User: My target is the uncharacterized 12.4 kDa protein from the nrdA-td intergenic region of phage T4: MTNYSSVGRLCRVVNKYKSDFDVNIHRGTFWGNYVGKDAGSREAAIELFKKDFIRRIKSGEITKAHLEPLRGMRLGCTCKPKPCHGDIIAHIVNRLFKDDFQVEDLCN

My starting antibody Fv is: VH: QVQLVQSGAEVKKPGSSVKVSCKASGYTFTDYLISWVRQAPGQGLEWIGGIIIYYGKTNYNAKFQGRVTITVDKSTTTAYMELSSLRSEDTAVYFCARIDSDYYDDNMDVWGQGTTVTVSS VL: DIQMTQSPSSLSASVGDRVTITCKASQSISDYLAWYQQKPGKAPKFLIYAASDRPSGVPDRFSGSGSGTDFTLTISSLQPEDFATYFCQQGNSLPLTFGQGTKLEIK

This is the structural model for those sequences.
Amino acid sequence: MTNYSSVGRLCRVVNKYKSDFDVNIHRGTFWGNYVGKDAGSREAAIELFKKDFIRRIKSGEITKAHLEPLRGMRLGCTCKPKPCHGDIIAHIVNRLFKDDFQVEDLCN
Amino acid sequence: QVQLVQSGAEVKKPGSSVKVSCKASGYTFTDYLISWVRQAPGQGLEWIGGIIIYYGKTNYNAKFQGRVTITVDKSTTTAYMELSSLRSEDTAVYFCARIDSDYYDDNMDVWGQGTTVTVSS
Amino acid sequence: DIQMTQSPSSLSASVGDRVTITCKASQSISDYLAWYQQKPGKAPKFLIYAASDRPSGVPDRFSGSGSGTDFTLTISSLQPEDFATYFCQQGNSLPLTFGQGTKLEIK
Repeated sequence: MTNYSSVGRLCRVVNKYKSDFDVNIHRGTFWGNYVGKDAGSREAAIELFKKDFIRRIKSGEITKAHLEPLRGMRLGCTCKPKPCHGDIIAHIVNRLFKDDFQVEDLCN
Repeated sequence: QVQLVQSGAEVKKPGSSVKVSCKASGYTFTDYLISWVRQAPGQGLEWIGGIIIYYGKTNYNAKFQGRVTITVDKSTTTAYMELSSLRSEDTAVYFCARIDSDYYDDNMDVWGQGTTVTVSS
Repeated sequence: DIQMTQSPSSLSASVGDRVTITCKASQSISDYLAWYQQKPGKAPKFLIYAASDRPSGVPDRFSGSGSGTDFTLTISSLQPEDFATYFCQQGNSLPLTFGQGTKLEIK
């Protein structure tokens, strides 16, 4: 049976050691968590990334043209099932490409 | 399959330089870091430096600062490490390694086979 | 620089033994610790990352634990192919630094 209800698959994070992935988001890529260095914990590193990522989107450093290719993509990390900065990327991509949501609606 | 293949063994005189190559294949070269590590005979591992290929940013161990240069050629997916002003204590096996890290947790997940550099008069 | 101190420096054990190797960091490195296995004349082999996670293909007899400054590598039942030198490595800050190694020999 075909899955007709899965049109427009969500952007999501996968563990690239355990599954196929589409986009590497580790350090060394545009999507890496560079601001989380020396944060002291995984949670602190992710929070620093979130703040910086939203800032870069609102400033235009990261544009919808950068983010749109991530729609429906599997973002590869080695964190999962632990929390990952990729969760922030996926969440924002999934929200920004729904009807009526704008960059100005992002909370810092 | 992911592979790092290094250039062959070198015999060098004190005061000269050596440039070791590391050819990467089987992955997107610019998506990862490359680092260089050496191991003197019967000794442990010593990090020399590395490069974030996408940004072209290098970092060096202060011990080697001023004597080491790490470069890449993106078109040939090859990294290079050049060490100058060689001394006998630079005799070691030199490894390149790919770094794969989800934060600044730098893990060397793939290693080259090593290049033996012998410095003798 | 963050100093990594391994204990013991060498260890004799028999096939089937449970072996524990420790690694202590001079300051907190969170869980940013890797372990490598190296056989004579070979490059190090990636064994453990994030203090406790195994990459694909590493046998489950290898386990890691710890966070902060104190870390352990445990081999639950030694096999003949496990006799090697083991290194810990902190990935928290530059310069990247390794423990001095633990040589595991057959008794």

How does it sit?

Model: All structures and binding outcomes here are computed, not measured. Binder residues carry HC or LC for heavy or light chain, target residues are unprefixed, and numbering is sequential along each chain.

In CDR-H3, HC Asp100, HC Asp102 and HC Asp106 form salt bridges with Lys16, Arg42 and Arg27, respectively. LC Asp31 pairs with Arg42 and Lys82, while binder aromatics cover Tyr17, Phe30 and Tyr34.

User: Is the effect of HC Leu33→Asn on affinity positive, negative, or null?

Model: Strongly negative, as predicted. The CDR-H1 leucine rests against Arg27, probably a poor job for a polar amide. The mutant has no reliable pose.

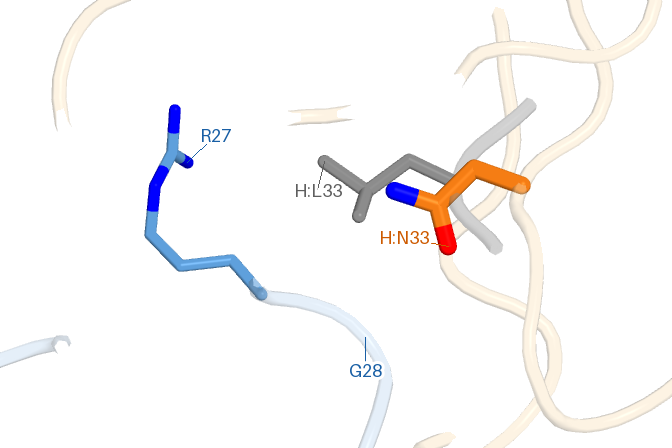
HC Leu33→Asn, with the old side chain gray, the new orange, and target Arg27 and Gly28 blue. These views use one predicted model apiece and draw its polar contacts as dashes; the discussion ignores those that don't recur across predictions.

User: What is the net effect of HC Asp102→Phe?

Model: A large predicted loss. The aspartate lies against His26 and Cys79 while pairing with Arg42. A bulky, uncharged ring may not suit that space, though its placement is uncertain.

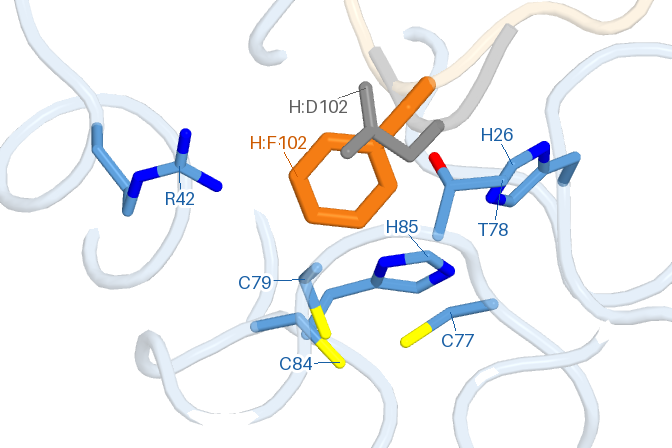
HC Asp102→Phe near His26, Arg42 and Cys79.

User: Can I order HC Tyr103→Thr without losing binding?

Model: No, predicted binding drops slightly. This CDR-H3 tyrosine meets Asn33, Arg42 and Ala45. Threonine keeps only Asn33, but adds Gly36 and a backbone hydrogen bond to Arg27, perhaps partly compensating.

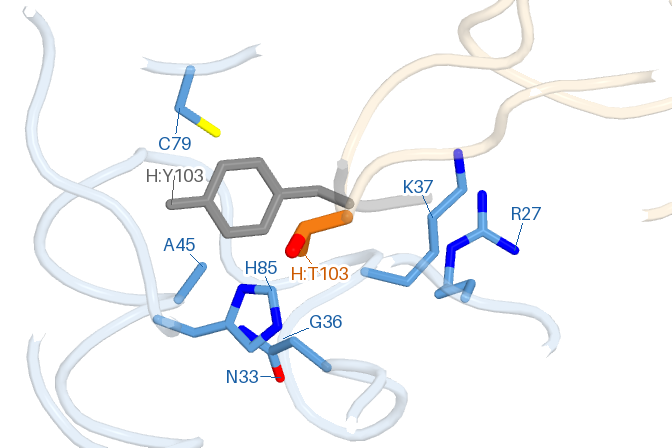
HC Tyr103→Thr near Arg27, Asn33 and Gly36.

User: Does HC Asp106→Thr with LC Tyr32→Glu damage the interface?

Model: Yes, modelled binding suffers badly, leaving no dependable pose. Removing the Arg27 salt bridge is a plausible cause, since LC Tyr32 in CDR-L1 has no steady contact, but either edit could contribute.

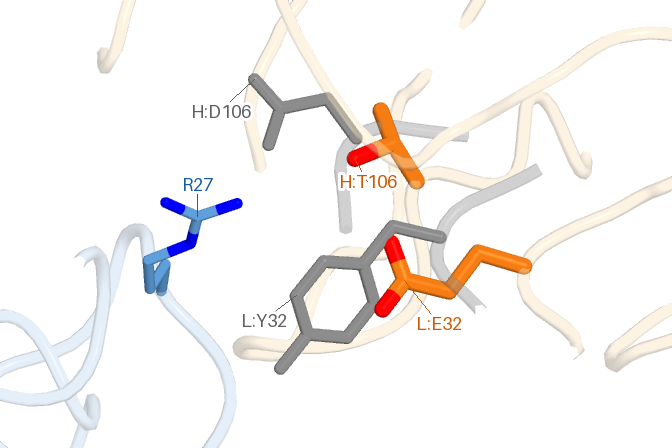
HC Asp106→Thr and LC Tyr32→Glu with Arg27.

User: Is HC Leu33→Asn plus HC Tyr104→Phe positive, negative, or null?

Model: Strongly negative in the prediction, with no trustworthy pose. The original residues touch Arg27 and Lys37, respectively. Asparagine alone already does great harm, so this says little about phenylalanine.

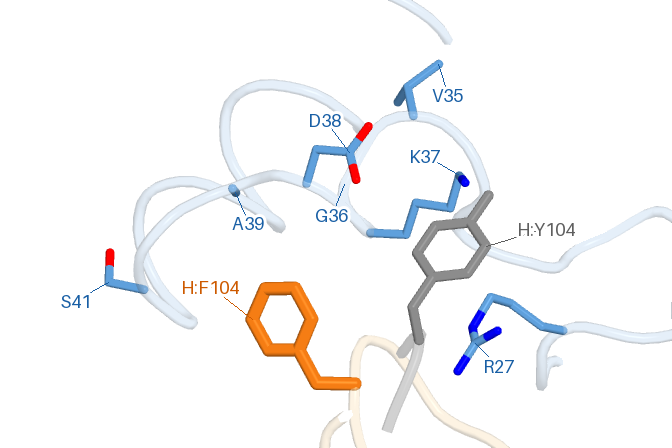
HC Tyr104→Phe near Gly36, Lys37 and Asp38.

User: What is the net effect of HC Asp105→Asn?

Model: Essentially none is predicted. Neither residue steadily contacts the target from this CDR-H3 position, so the charge seems dispensable.

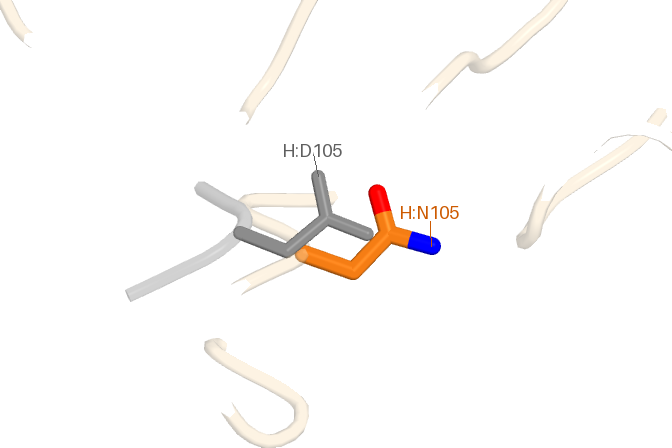
HC Asp105→Asn, with no target residue close enough to draw.

User: Can I safely order HC Thr30→Ser?

Model: Yes, binding is expected to hold steady. Both residues merely graze Gly28 from CDR-H1, suggesting the methyl group contributes little.

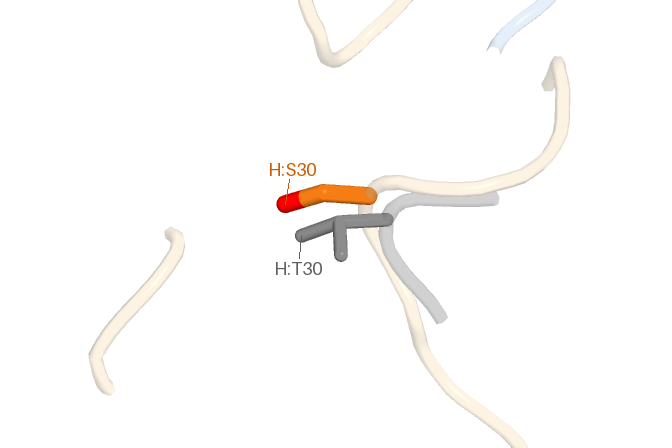
HC Thr30→Ser, with no target residue within drawing range.

User: Does HC Asp31→Tyr with LC Ser56→Ile harm the interface?

Model: Yes, predicted binding suffers. The aspartate sits against Thr29, and the CDR-L2 serine brushes Tyr17. Both replacements are bulkier, but without a reliable pose or separate mutants, the cause stays open.

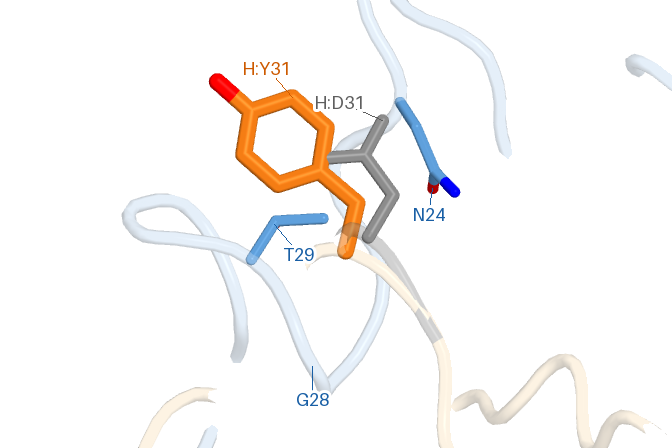
HC Asp31→Tyr near Asn24, Gly28 and Thr29.

User: Which way does HC Tyr103→Trp move affinity?

Model: Downward, by prediction. The larger ring may not fit where tyrosine meets Asn33, Arg42 and Ala45, though no clear pose confirms that.

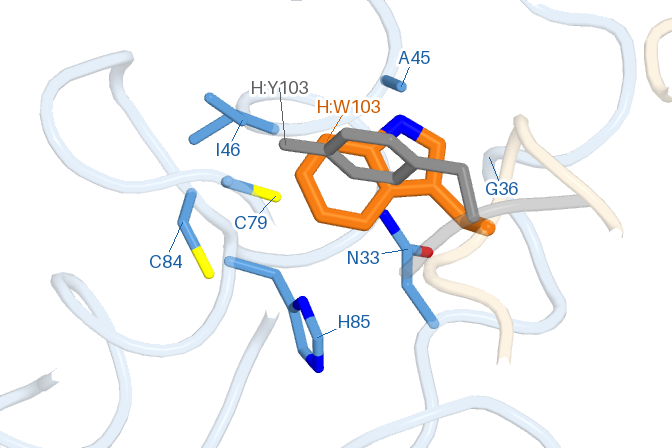
HC Tyr103→Trp near Asn33, Ala45 and Ile46.

User: What is the net effect of HC Tyr104→Glu?

Model: No net effect is predicted. This CDR-H3 position trades contact with Lys37 for Ala45, while HC Tyr103 gains a backbone hydrogen bond with Lys37. The lost ring appears replaceable.

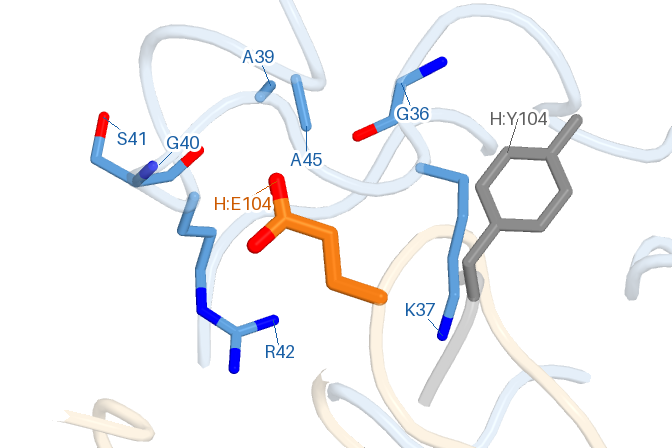
HC Tyr104→Glu near Lys37, Arg42 and Ala45.

User: Can I order HC Asp106→Ile without worry?

Model: No, computed binding drops sharply, and no convincing pose emerges. Isoleucine cannot form the Arg27 salt bridge. Together with the earlier threonine mutant, this suggests the charge pair matters.

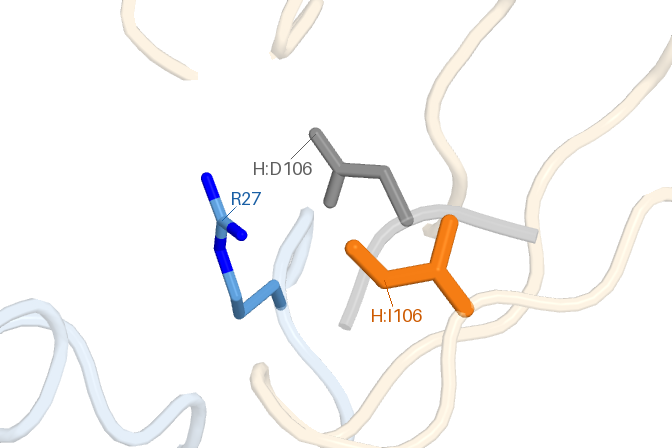
HC Asp106→Ile beside Arg27.

User: Does HC Tyr103→Phe damage the interface?

Model: Yes, modelled binding suffers. Phenylalanine still meets Asn33, Arg42 and Ala45, so the contacts don't explain it. A hydroxyl may help here, which would fit threonine's milder loss.

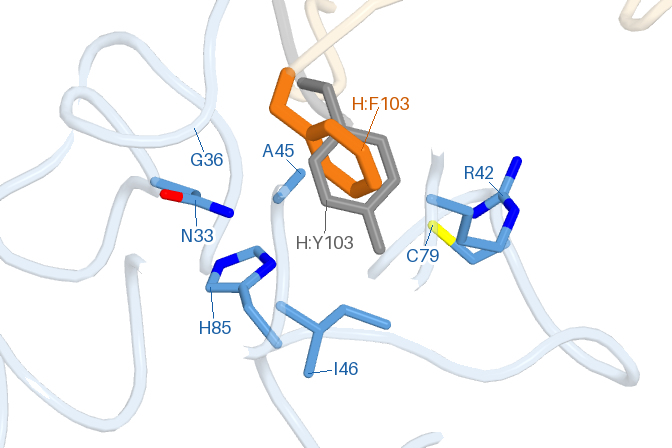
HC Tyr103→Phe near Asn33, Arg42 and Ala45.

User: Is HC Asp100→Thr positive, negative, or null?

Model: Positive in the prediction, making this mutant the current lead. Threonine gives up the Lys16 salt bridge and hydrogen bonds to Tyr17 and His26, instead lying against Lys16 and hydrogen-bonding to it. HC Asp31 now bonds to Asn24, and HC Tyr32 engages Lys16 and His26, so the benefit may come from better seating of CDR-H1.

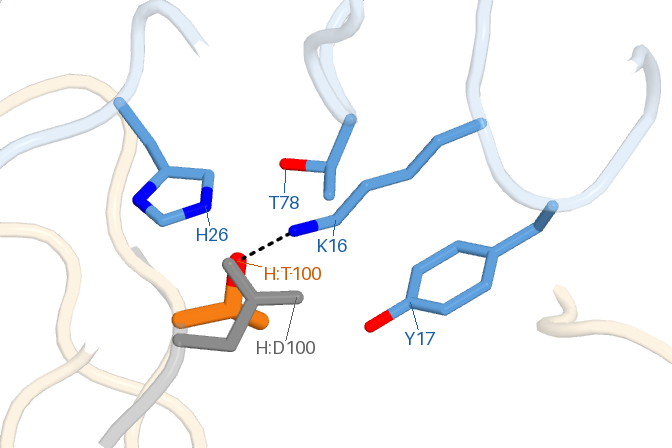
HC Asp100→Thr near Lys16, Tyr17 and His26.

User: What is the net effect of adding HC Leu33→Asn and HC Asn107→Ile to the current lead?

Model: A large predicted loss, with no settled pose. HC Asn107 in CDR-H3 has no stable contact, and losing leucine against Arg27 could again suffice.

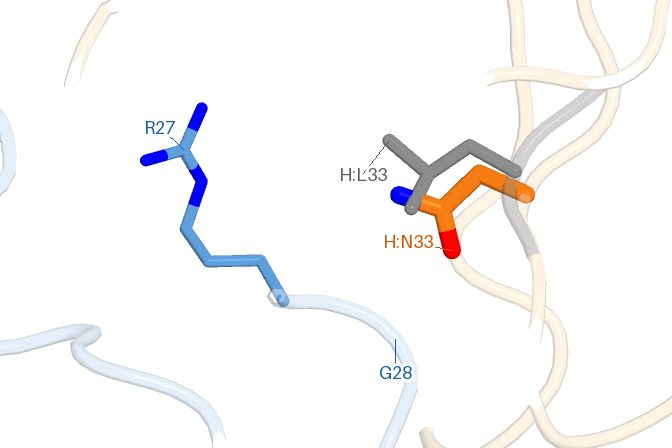
HC Leu33→Asn beside Arg27 and Gly28.

User: Can I order LC Pro55→Tyr without losing binding?

Model: Yes, binding is expected to hold, though the current lead keeps proline. Either residue leans on Tyr17 from CDR-L2, and contacts gained and lost elsewhere may cancel.

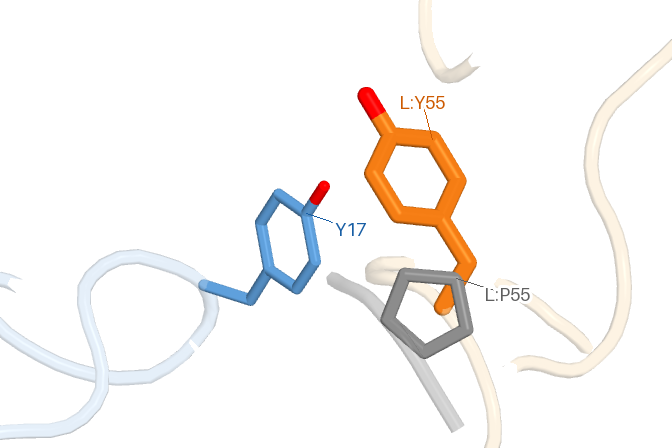
LC Pro55→Tyr beside Tyr17.

User: Does HC Ile99→Val with LC Asn92→Tyr damage the interface?

Model: No, predicted binding benefits, and both edits join the current lead. Neither original residue has a steady contact. Valine now grazes His26 from CDR-H3, and tyrosine brushes Gly40 from CDR-L3. HC Tyr103 gains a hydrogen bond to the Pro83 backbone, while HC Asp31 loses its bond to Asn24. Neither edit can be credited alone.

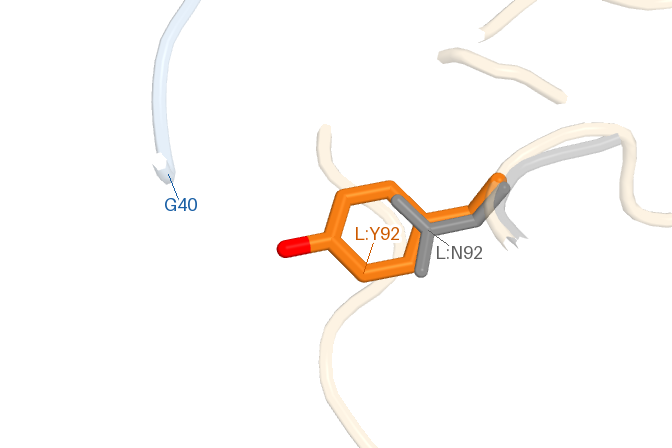
LC Asn92→Tyr beside Gly40.

User: Is HC Leu33→Met plus HC Tyr104→His positive, negative, or null?

Model: About null by prediction, so neither is kept. Methionine preserves nonpolar packing against Arg27. In the current lead, HC Tyr104 hydrogen-bonds to the backbone of Lys37, Asp38 and Ala39. Histidine retains only the Lys37 bond, though it still touches Asp38.

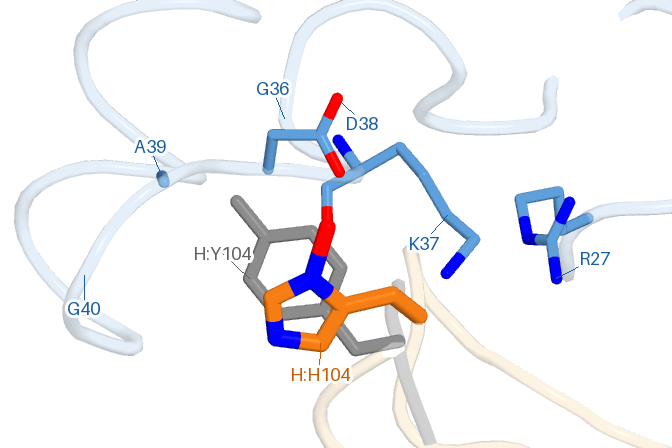
HC Tyr104→His near Lys37, Asp38 and Ala39.

User: What is the net effect of HC Tyr104→Gly?

Model: A predicted gain, and glycine enters the current lead. Tyrosine's contacts from Gly36 to Ala39 shrink to a backbone hydrogen bond with Lys37, and some hydrogen bonds elsewhere disappear. However, HC Asp106 gains a salt bridge with Lys37, LC Tyr32 meets Ser41, and LC Tyr92 settles against Gly40. Glycine may offer room or flexibility that the larger residues cannot.

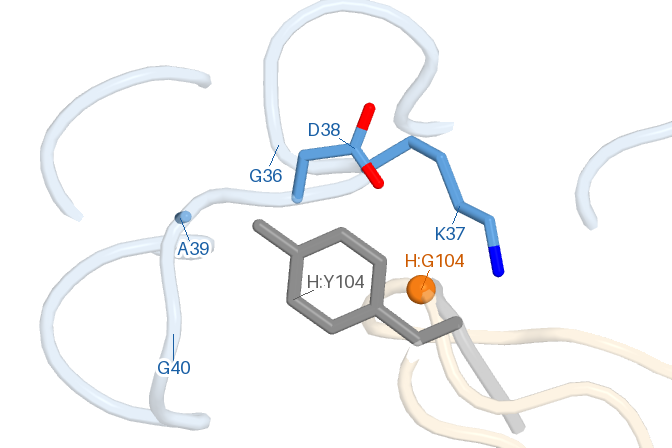
HC Tyr104→Gly near Gly36, Lys37 and Gly40.

User: Which design is best overall?

Model: The one combining HC Ile99→Val, HC Asp100→Thr, HC Tyr104→Gly and LC Asn92→Tyr: VH: QVQLVQSGAEVKKPGSSVKVSCKASGYTFTDYLISWVRQAPGQGLEWIGGIIIYYGKTNYNAKFQGRVTITVDKSTTTAYMELSSLRSEDTAVYFCARVTSDYGDDNMDVWGQGTTVTVSS VL: DIQMTQSPSSLSASVGDRVTITCKASQSISDYLAWYQQKPGKAPKFLIYAASDRPSGVPDRFSGSGSGTDFTLTISSLQPEDFATYFCQQGYSLPLTFGQGTKLEIK

Its predicted binding is far better than the starting design's, with moderate confidence in the modelled interface.

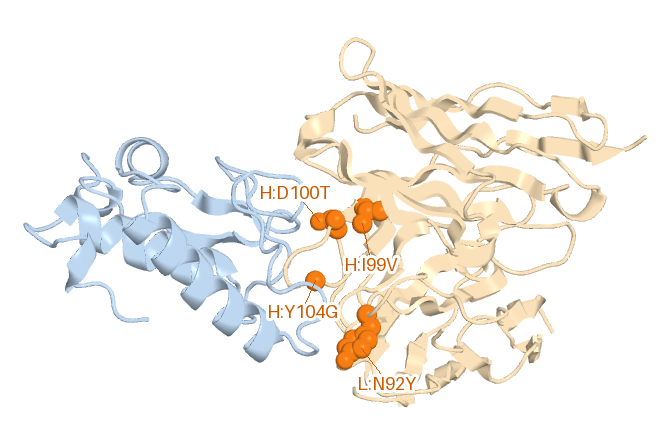
The final complex, with the target pale blue, the binder pale orange and the changed side chains as orange spheres.

User: What does this target want from a binder?

Model: The predictions favor holding Arg27 with a nonpolar side chain at HC 33 and an acid at HC 106. They also favor aspartate at HC 102, which ends up hydrogen-bonded to Thr78, and tyrosine at HC 103 against Arg42. Binder aromatics on Tyr17, Phe30 and Tyr34 and LC acids near Lys82 complete the modelled interface, although no mutant tests them.

More charge or bulk is not always preferred: threonine beats aspartate at HC 100, and glycine beats tyrosine at HC 104. The predictions argue against asparagine at HC 33, hydrophobic replacements at HC 102 or HC 106, and phenylalanine or tryptophan at HC 103.